# Residue replacements in a minibinder against transcription elongation factor GreAB

The target was transcription elongation factor GreAB from Ectothiorhodospiraceae, possibly a single domain of it. Its site consisted mainly of two helical stretches and the loop between them.

Target sequence: MTLESFAPLSRFDVARLESVLSRYAEGSARASHLLELANRIHTGDHADPVVMPRDVVTMNSTVILTNVAAGRQFRCTLVFPHAADSSTGAVSVLAPLGAALLGTRVGNTFEVAIPSGSCKYRVDELVFQPEAVRRYDL

Starting binder, 89 residues: SSEESKKELENVMKQARNVKKHPNENKNPPIDLIAVKFLIPMLKELIEEFKDDEEANKMLKEILEEAKKMKKEVEKKIKEEEEEAEENQ

Here is the predicted structure of the unmutated complex.
Amino acid sequence: MTLESFAPLSRFDVARLESVLSRYAEGSARASHLLELANRIHTGDHADPVVMPRDVVTMNSTVILTNVAAGRQFRCTLVFPHAADSSTGAVSVLAPLGAALLGTRVGNTFEVAIPSGSCKYRVDELVFQPEAVRRYDL
Amino acid sequence: SSEESKKELENVMKQARNVKKHPNENKNPPIDLIAVKFLIPMLKELIEEFKDDEEANKMLKEILEEAKKMKKEVEKKIKEEEEEAEENQ
Repeated sequence: MTLESFAPLSRFDVARLESVLSRYAEGSARASHLLELANRIHTGDHADPVVMPRDVVTMNSTVILTNVAAGRQFRCTLVFPHAADSSTGAVSVLAPLGAALLGTRVGNTFEVAIPSGSCKYRVDELVFQPEAVRRYDL
Repeated sequence: SSEESKKELENVMKQARNVKKHPNENKNPPIDLIAVKFLIPMLKELIEEFKDDEEANKMLKEILEEAKKMKKEVEKKIKEEEEEAEENQ
């Protein structure tokens, strides 16, 4: 093991994501971002919500991100599909940004595939993490 | 094929290699199945997209057959675990 720590996913999130992703996989033709997410769930560590690190983006977390190329910050909340709402900044975990955001740590940069290529984001702040406030039911 | 198609091909090949690694060996067969479920339809689309690239097309078809085999193996493991649970009741 290197000196670097790996970011686990919440076991509670993984259980709910299994159902959502399995259902979506049967209907999706072009879902490389979801294949990438499924592989991270497949190969990564899973942790109990109680011991989740406080700097990891989990389901229902609210973050401030920077679009690195544009230099602009924006706020979004990572949600399950039924709660997605662009007017409130609620981004579905099934969308390219949401799928890539799950499991990142504050300070990380990550890339999101878009039709014109890719877009790089940085996680500036984790404004709300359910686990940090003992909301293990979110 | 365009550069976008070549990048997608490269990414799918990378993801296929990740699926071929031993699954998280003692964790969750239903979760292991999800990655294969996404991979198979993407391979079928790429096979059609690269039908005129004989080398890429052949490689994609071989990977597709391996992915189908993996799917059956994971499904068999799920069935075996269900049968073990029933026997232990």

The binder's second helix laid Ile31, Ile34, Phe38, Leu39 and Met42 against a largely nonpolar surface that included target Leu21, Leu34, Leu35 and Ile41. Its first helix formed hydrogen bonds to target Glu36 and Asn39.

All structures and outcomes were computed predictions, with nothing measured in a laboratory. Each design was made from the best design so far and compared with it. Residues belong to the binder unless marked as the target's.

## Design 1: p.Pro23Gln + p.Pro30Thr + p.Lys37Leu

Pro23, in a loop, grazed target His42. In the second helix, Pro30 rested on target Glu18, and Lys37 lightly touched target Ser22, Ala25 and Glu26. With these replacements, binding was predicted to be severely compromised. No reliable pose emerged, and the sparse original contacts did not explain the loss.

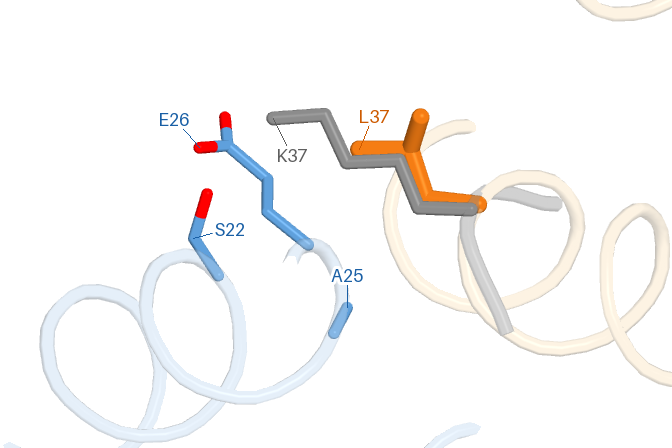
p.Lys37Leu overlaid on the earlier pose, with the old side chain gray, the new one orange, and target Ser22, Ala25 and Glu26 blue. Throughout, dashed lines are the polar contacts of just the one model drawn; the text counts only contacts that most of the models share.

## Design 2: p.Asn18Val + p.Asp32Lys + p.Glu49Asp

Asn18, in the first helix, barely reached target Asn39 and His42. Asp32 hydrogen-bonded to target His42, and Glu49 formed a salt bridge with target Arg30. Set against the starting design, the variant's predicted binding was far superior, and all three replacements were carried forward.

Val18 packed against target Asn39 and Lys32 against target His42, while Asp49 had no steady partner. Closer packing or removal of the negative charge at position 32 may have helped, but neither was isolated.

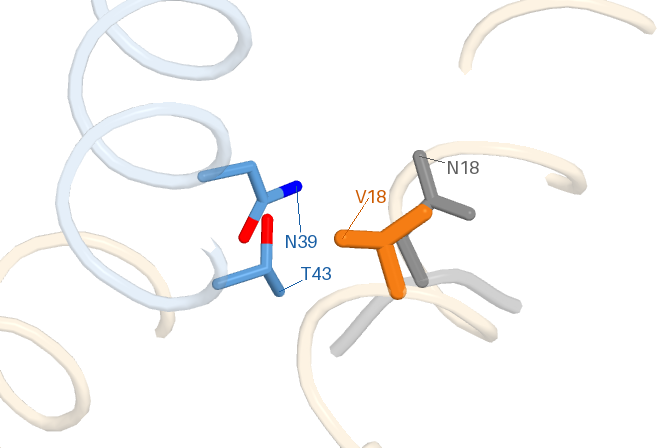
p.Asn18Val beside target Asn39 and Thr43.

## Design 3: p.Lys32Tyr + p.Ile34Asn + p.Leu39Ile

Lys32 lay against target His42, Ile34 against target Glu18, Leu21 and Ser22, and Leu39 against target Leu35. Predicted affinity decreased sharply relative to design 2. Tyr32 and Ile39 kept the same partners, while Asn34 hydrogen-bonded to the backbone of target Glu18. Placing its polar amide against target Leu21 may have cost more than that bond returned.

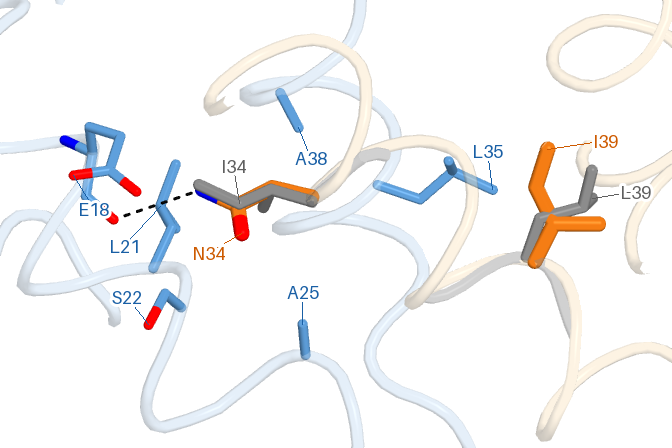
p.Ile34Asn + p.Leu39Ile with target Glu18, Leu21, Ser22 and Leu35.

## Design 4: p.Gln15Met + p.Lys21Ala + p.Ala35Met

Gln15, in the first helix, touched target Leu35 and Glu36 and hydrogen-bonded to target Asn39. Loop residue Lys21 made a backbone hydrogen bond to target His42, and Ala35 skimmed target Leu35, Ala38 and Asn39. When the replacements were modeled, the complex was destabilized.

Both methionines packed against the target, but the hydrogen bonds from positions 15 and 21 disappeared. Added nonpolar bulk apparently did not compensate.

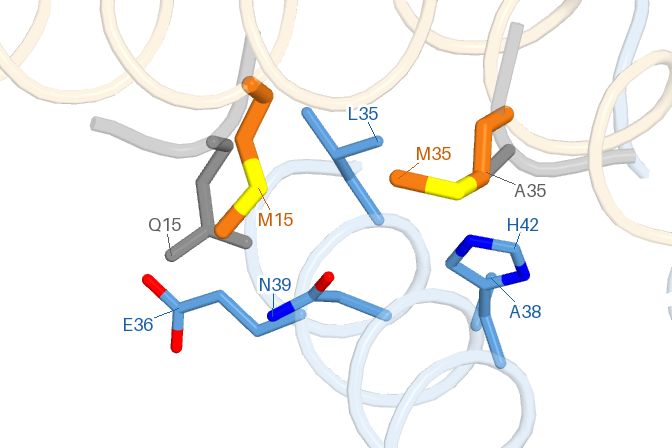
p.Gln15Met + p.Ala35Met with target Leu35, Glu36, Ala38, Asn39 and His42.

## Design 5: p.Gln15Thr + p.Lys37Ser + p.Phe38Leu

Gln15 bonded to target Asn39, and Lys37 now formed a salt bridge with target Glu26. Phe38 sat among target Leu21, Tyr24, Ala25, Ala31, Leu34 and Leu35. The resulting interface was predicted to be much less stable, and the binder could not be placed confidently. The smaller side chains may have fallen short of their partners.

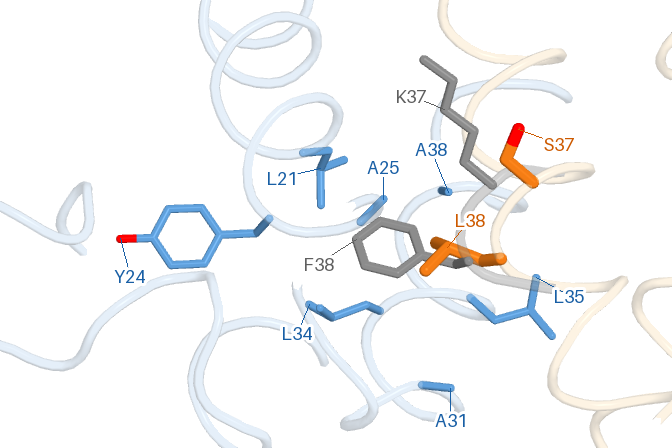
p.Lys37Ser + p.Phe38Leu with target Leu21, Tyr24, Ala25, Leu34 and Leu35.

## Design 6: p.Val18Ser + p.Lys21Val + p.Phe38Glu

Val18 touched target Asn39, Lys21 bonded to target His42, and Phe38 filled the nonpolar pocket between the target's helices. Predicted binding worsened greatly, leaving no dependable pose. The cost of burying a carboxylate among leucines was a likely contributor.

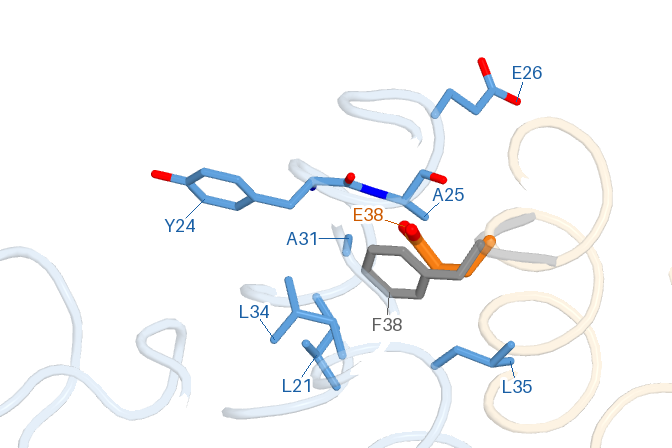
p.Phe38Glu overlaid on the earlier pose, with target Leu21, Tyr24, Leu34 and Leu35.

## Design 7: p.Gln15Leu + p.Pro41Lys

Gln15 hydrogen-bonded to target Asn39, while Pro41, in the second helix, just reached target Ala29. The prediction was that these replacements would compromise binding.

Lys41 gained hydrogen bonds to the backbone of target Ala25 and Glu26. Leu15 kept its packing but lost the bonds to target Asn39, and Phe38 and Met42 each lost some nonpolar contact. These losses probably outweighed the gains.

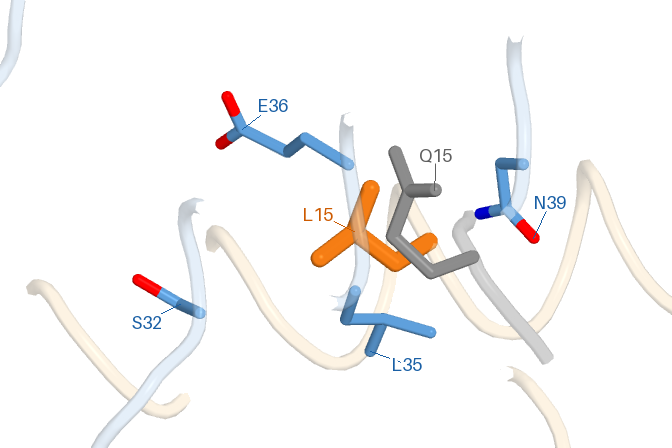
p.Gln15Leu with target Ser32, Leu35, Glu36 and Asn39.

## Design 8: p.Phe38Ala + p.Lys71Gln

Phe38 occupied the target's pocket, whereas Lys71, in the third helix, had no steady target contact. Against the best design so far, computed binding was inferior. Ala38 only brushed target Leu35 and Gln71 remained outside the interface, so the emptied pocket was the likelier cause.

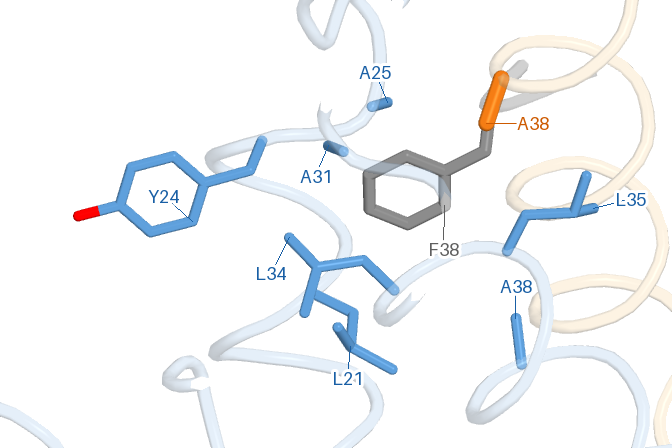
p.Phe38Ala with target Leu21, Tyr24, Leu34 and Leu35.

## Design 9: p.Val18Ser + p.Val19Ile + p.Lys32Tyr

Val18 rested on target Asn39. Val19 made a backbone hydrogen bond to target His42, which Lys32 also touched. Predicted affinity was roughly maintained, and design 2 was retained.

Ser18 hydrogen-bonded to target Asn39, and Tyr32 lay against target His42. Ile19 lost the backbone bond, but His22 gained one to the same histidine, suggesting that this edge accepted alternative contacts.

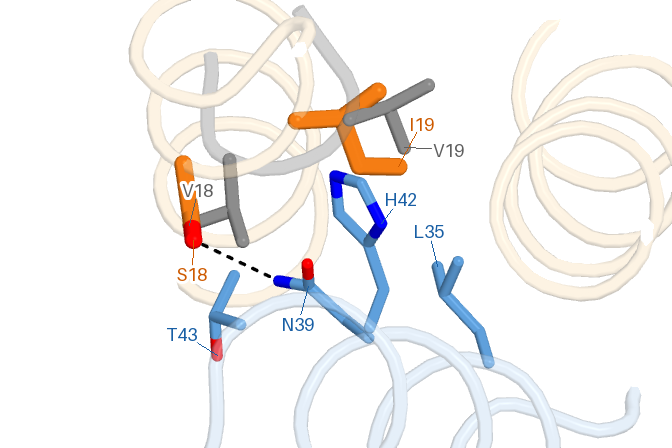
p.Val18Ser + p.Val19Ile with target Leu35, Asn39, His42 and Thr43.

## Design 10: p.Ile31Leu + p.Lys37Phe + p.Glu45Gln

Along the second helix, Ile31 contacted target Glu18, Ile41 and His42, Lys37 paired with target Glu26, and Glu45 touched target Ala29. The modeled interface was less stable after these replacements.

Leu31 additionally reached target Val14, and Gln45 shifted to target Arg30. Phe37 touched target Ala25 but could not form the salt bridge, a plausible source of the loss.

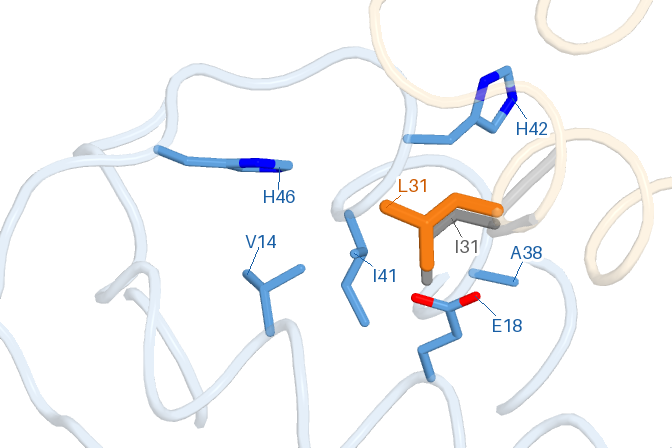
p.Ile31Leu with target Val14, Glu18, Ile41 and His42.

## Design 11: p.Lys32Glu + p.Phe38Gln

Lys32 leaned on target His42, and Phe38 lay among the target's leucines. Predicted binding worsened markedly, and no trustworthy pose was obtained. A polar amide probably suited the pocket poorly, although restoring a negative charge at position 32 may also have mattered.

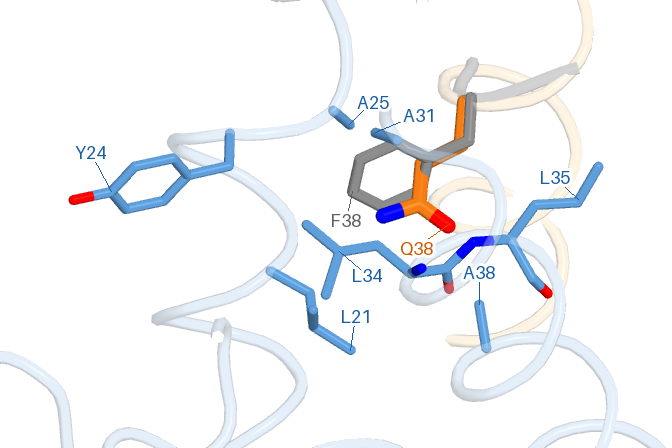
p.Phe38Gln overlaid on the earlier pose, with target Leu21, Tyr24, Leu34 and Leu35.

## Design 12: p.Ile31Ala + p.Phe38His

Ile31 packed against target Glu18, Ile41 and His42, while Phe38 spanned the pocket. If both were replaced in this way, binding would be expected to weaken.

Ala31 no longer reached target Glu18. His38 kept much of the packing and hydrogen-bonded to the backbone of target Leu21, but its smaller, more polar ring was probably an incomplete substitute.

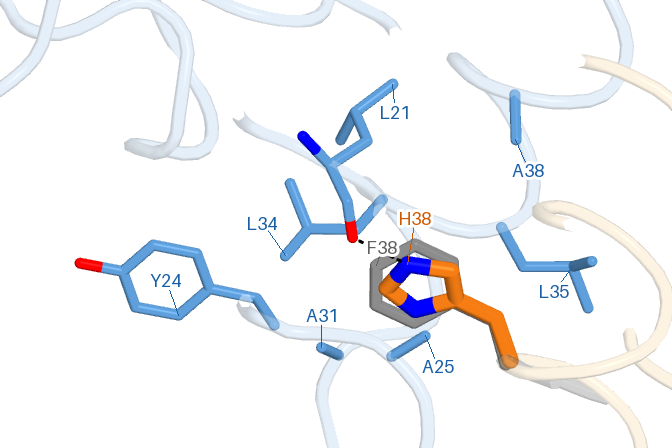
p.Phe38His with target Leu21, Tyr24, Ala25, Leu34 and Leu35.

## Design 13: p.Phe38Asn + p.Leu39Val + p.Met42Asn

Phe38, Leu39 and Met42 all touched target Leu35, and Met42 also met target Ser32. Compared with design 2, predicted binding was far inferior, with no credible pose. Shortening all three side chains and making two polar likely dismantled the hydrophobic center of the interface.

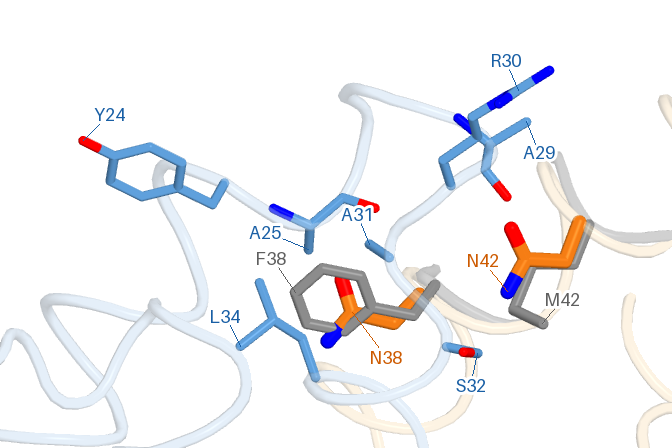
p.Phe38Asn + p.Met42Asn overlaid on the earlier pose, with target Tyr24, Ala31, Ser32 and Leu34.

## Design 14: p.Gln15Leu + p.Ile34Leu

Gln15 bonded to target Asn39, and Ile34 covered target Glu18, Leu21 and Ser22. Computed affinity decreased steeply.

Leu15 kept only a backbone bond to target Asn39. Leu34 additionally reached target Ala38, while Pro30 and Phe38 lost some packing. Both the missing amide and the altered branching at position 34 may have contributed.

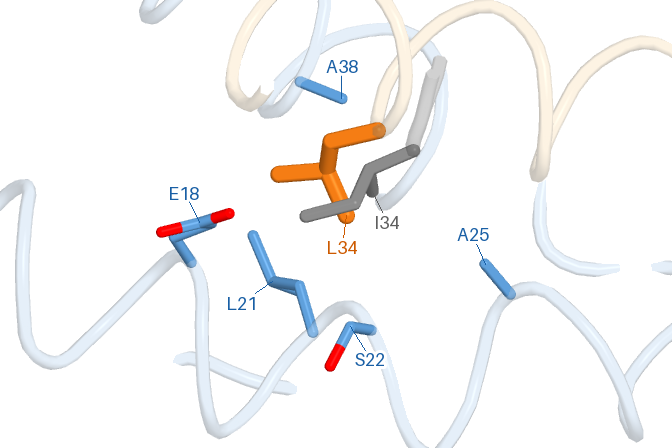
p.Ile34Leu with target Glu18, Leu21, Ser22 and Ala38.

## Design 15: p.Ile31Leu + p.Met42Leu

Ile31 touched target Glu18, Ile41 and His42, and Met42 touched target Ser32 and Leu35. When this pair was modeled, the complex was stabilized, and both replacements were carried forward.

Leu31 added target Val14 to its partners, and Leu42 added target Arg30 and Ala31. Broader packing at both ends of the nonpolar strip may explain the gain, though neither leucine was tested alone.

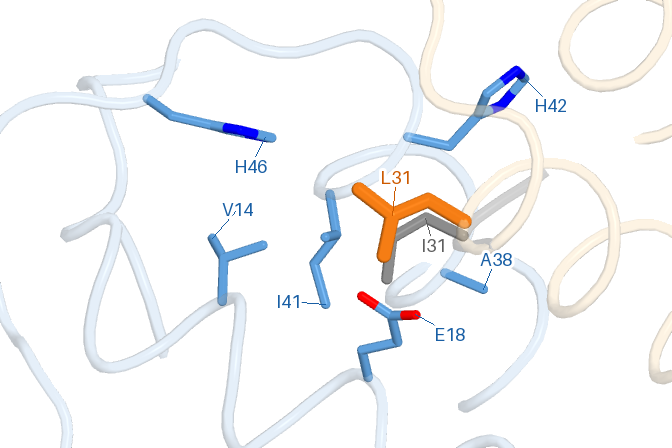
p.Ile31Leu beside target Val14, Glu18, Ile41 and His42.

## Design 16: p.Lys7Arg + p.Pro30Arg + p.Glu45Gly

Lys7, in the first helix, had no steady partner, Pro30 scarcely met target Glu18, and Glu45 now formed a salt bridge with target Arg30. The interface was predicted to be more stable than in design 15, and all three replacements were kept.

Arg7 hydrogen-bonded to the backbone of target Pro115, and binder Arg30 packed against target Glu18. Gly45 made a backbone hydrogen bond to target Arg30. Together, these contacts may have outweighed the lost salt bridge.

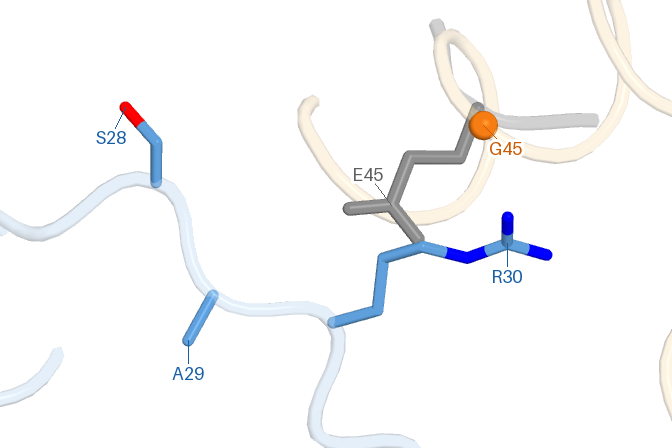
p.Glu45Gly with target Ser28, Ala29 and Arg30.

## The resulting binder

Design 16 was the best overall, with a confidently modeled interface and far better predicted binding than the start. It carried p.Lys7Arg + p.Asn18Val + p.Pro30Arg + p.Ile31Leu + p.Asp32Lys + p.Met42Leu + p.Glu45Gly + p.Glu49Asp.

Final sequence: SSEESKRELENVMKQARVVKKHPNENKNPRLKLIAVKFLIPLLKGLIEDFKDDEEANKMLKEILEEAKKMKKEVEKKIKEEEEEAEENQ

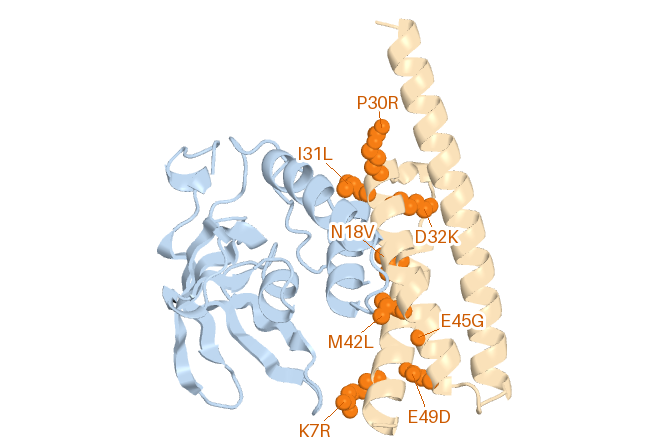
The final complex, with the target pale blue, the binder pale orange, and side chains differing from the start as orange spheres.

## What this target wants from a binder

The predictions favored a nonpolar helical face centered on Phe38, set among target Leu21, Tyr24, Ala25, Leu34 and Leu35 and flanked by Leu31, Ile34, Leu39 and Leu42. Beside it, they favored the Gln15 amide bonded to target Asn39 and a positive Lys37 near target Glu26. At the rim, the best design had arginines at positions 7 and 30, with acidic Glu8 and Asp49 paired with target Arg30. Positions 18 and 32 appeared more permissive, accepting valine with lysine or serine with tyrosine.

The predictions disfavored smaller or polar residues at position 38, asparagine or leucine at 34, and removal of Gln15 or Lys37, even when new contacts appeared elsewhere. Because replacements always came in groups, each of these positional preferences remains an inference.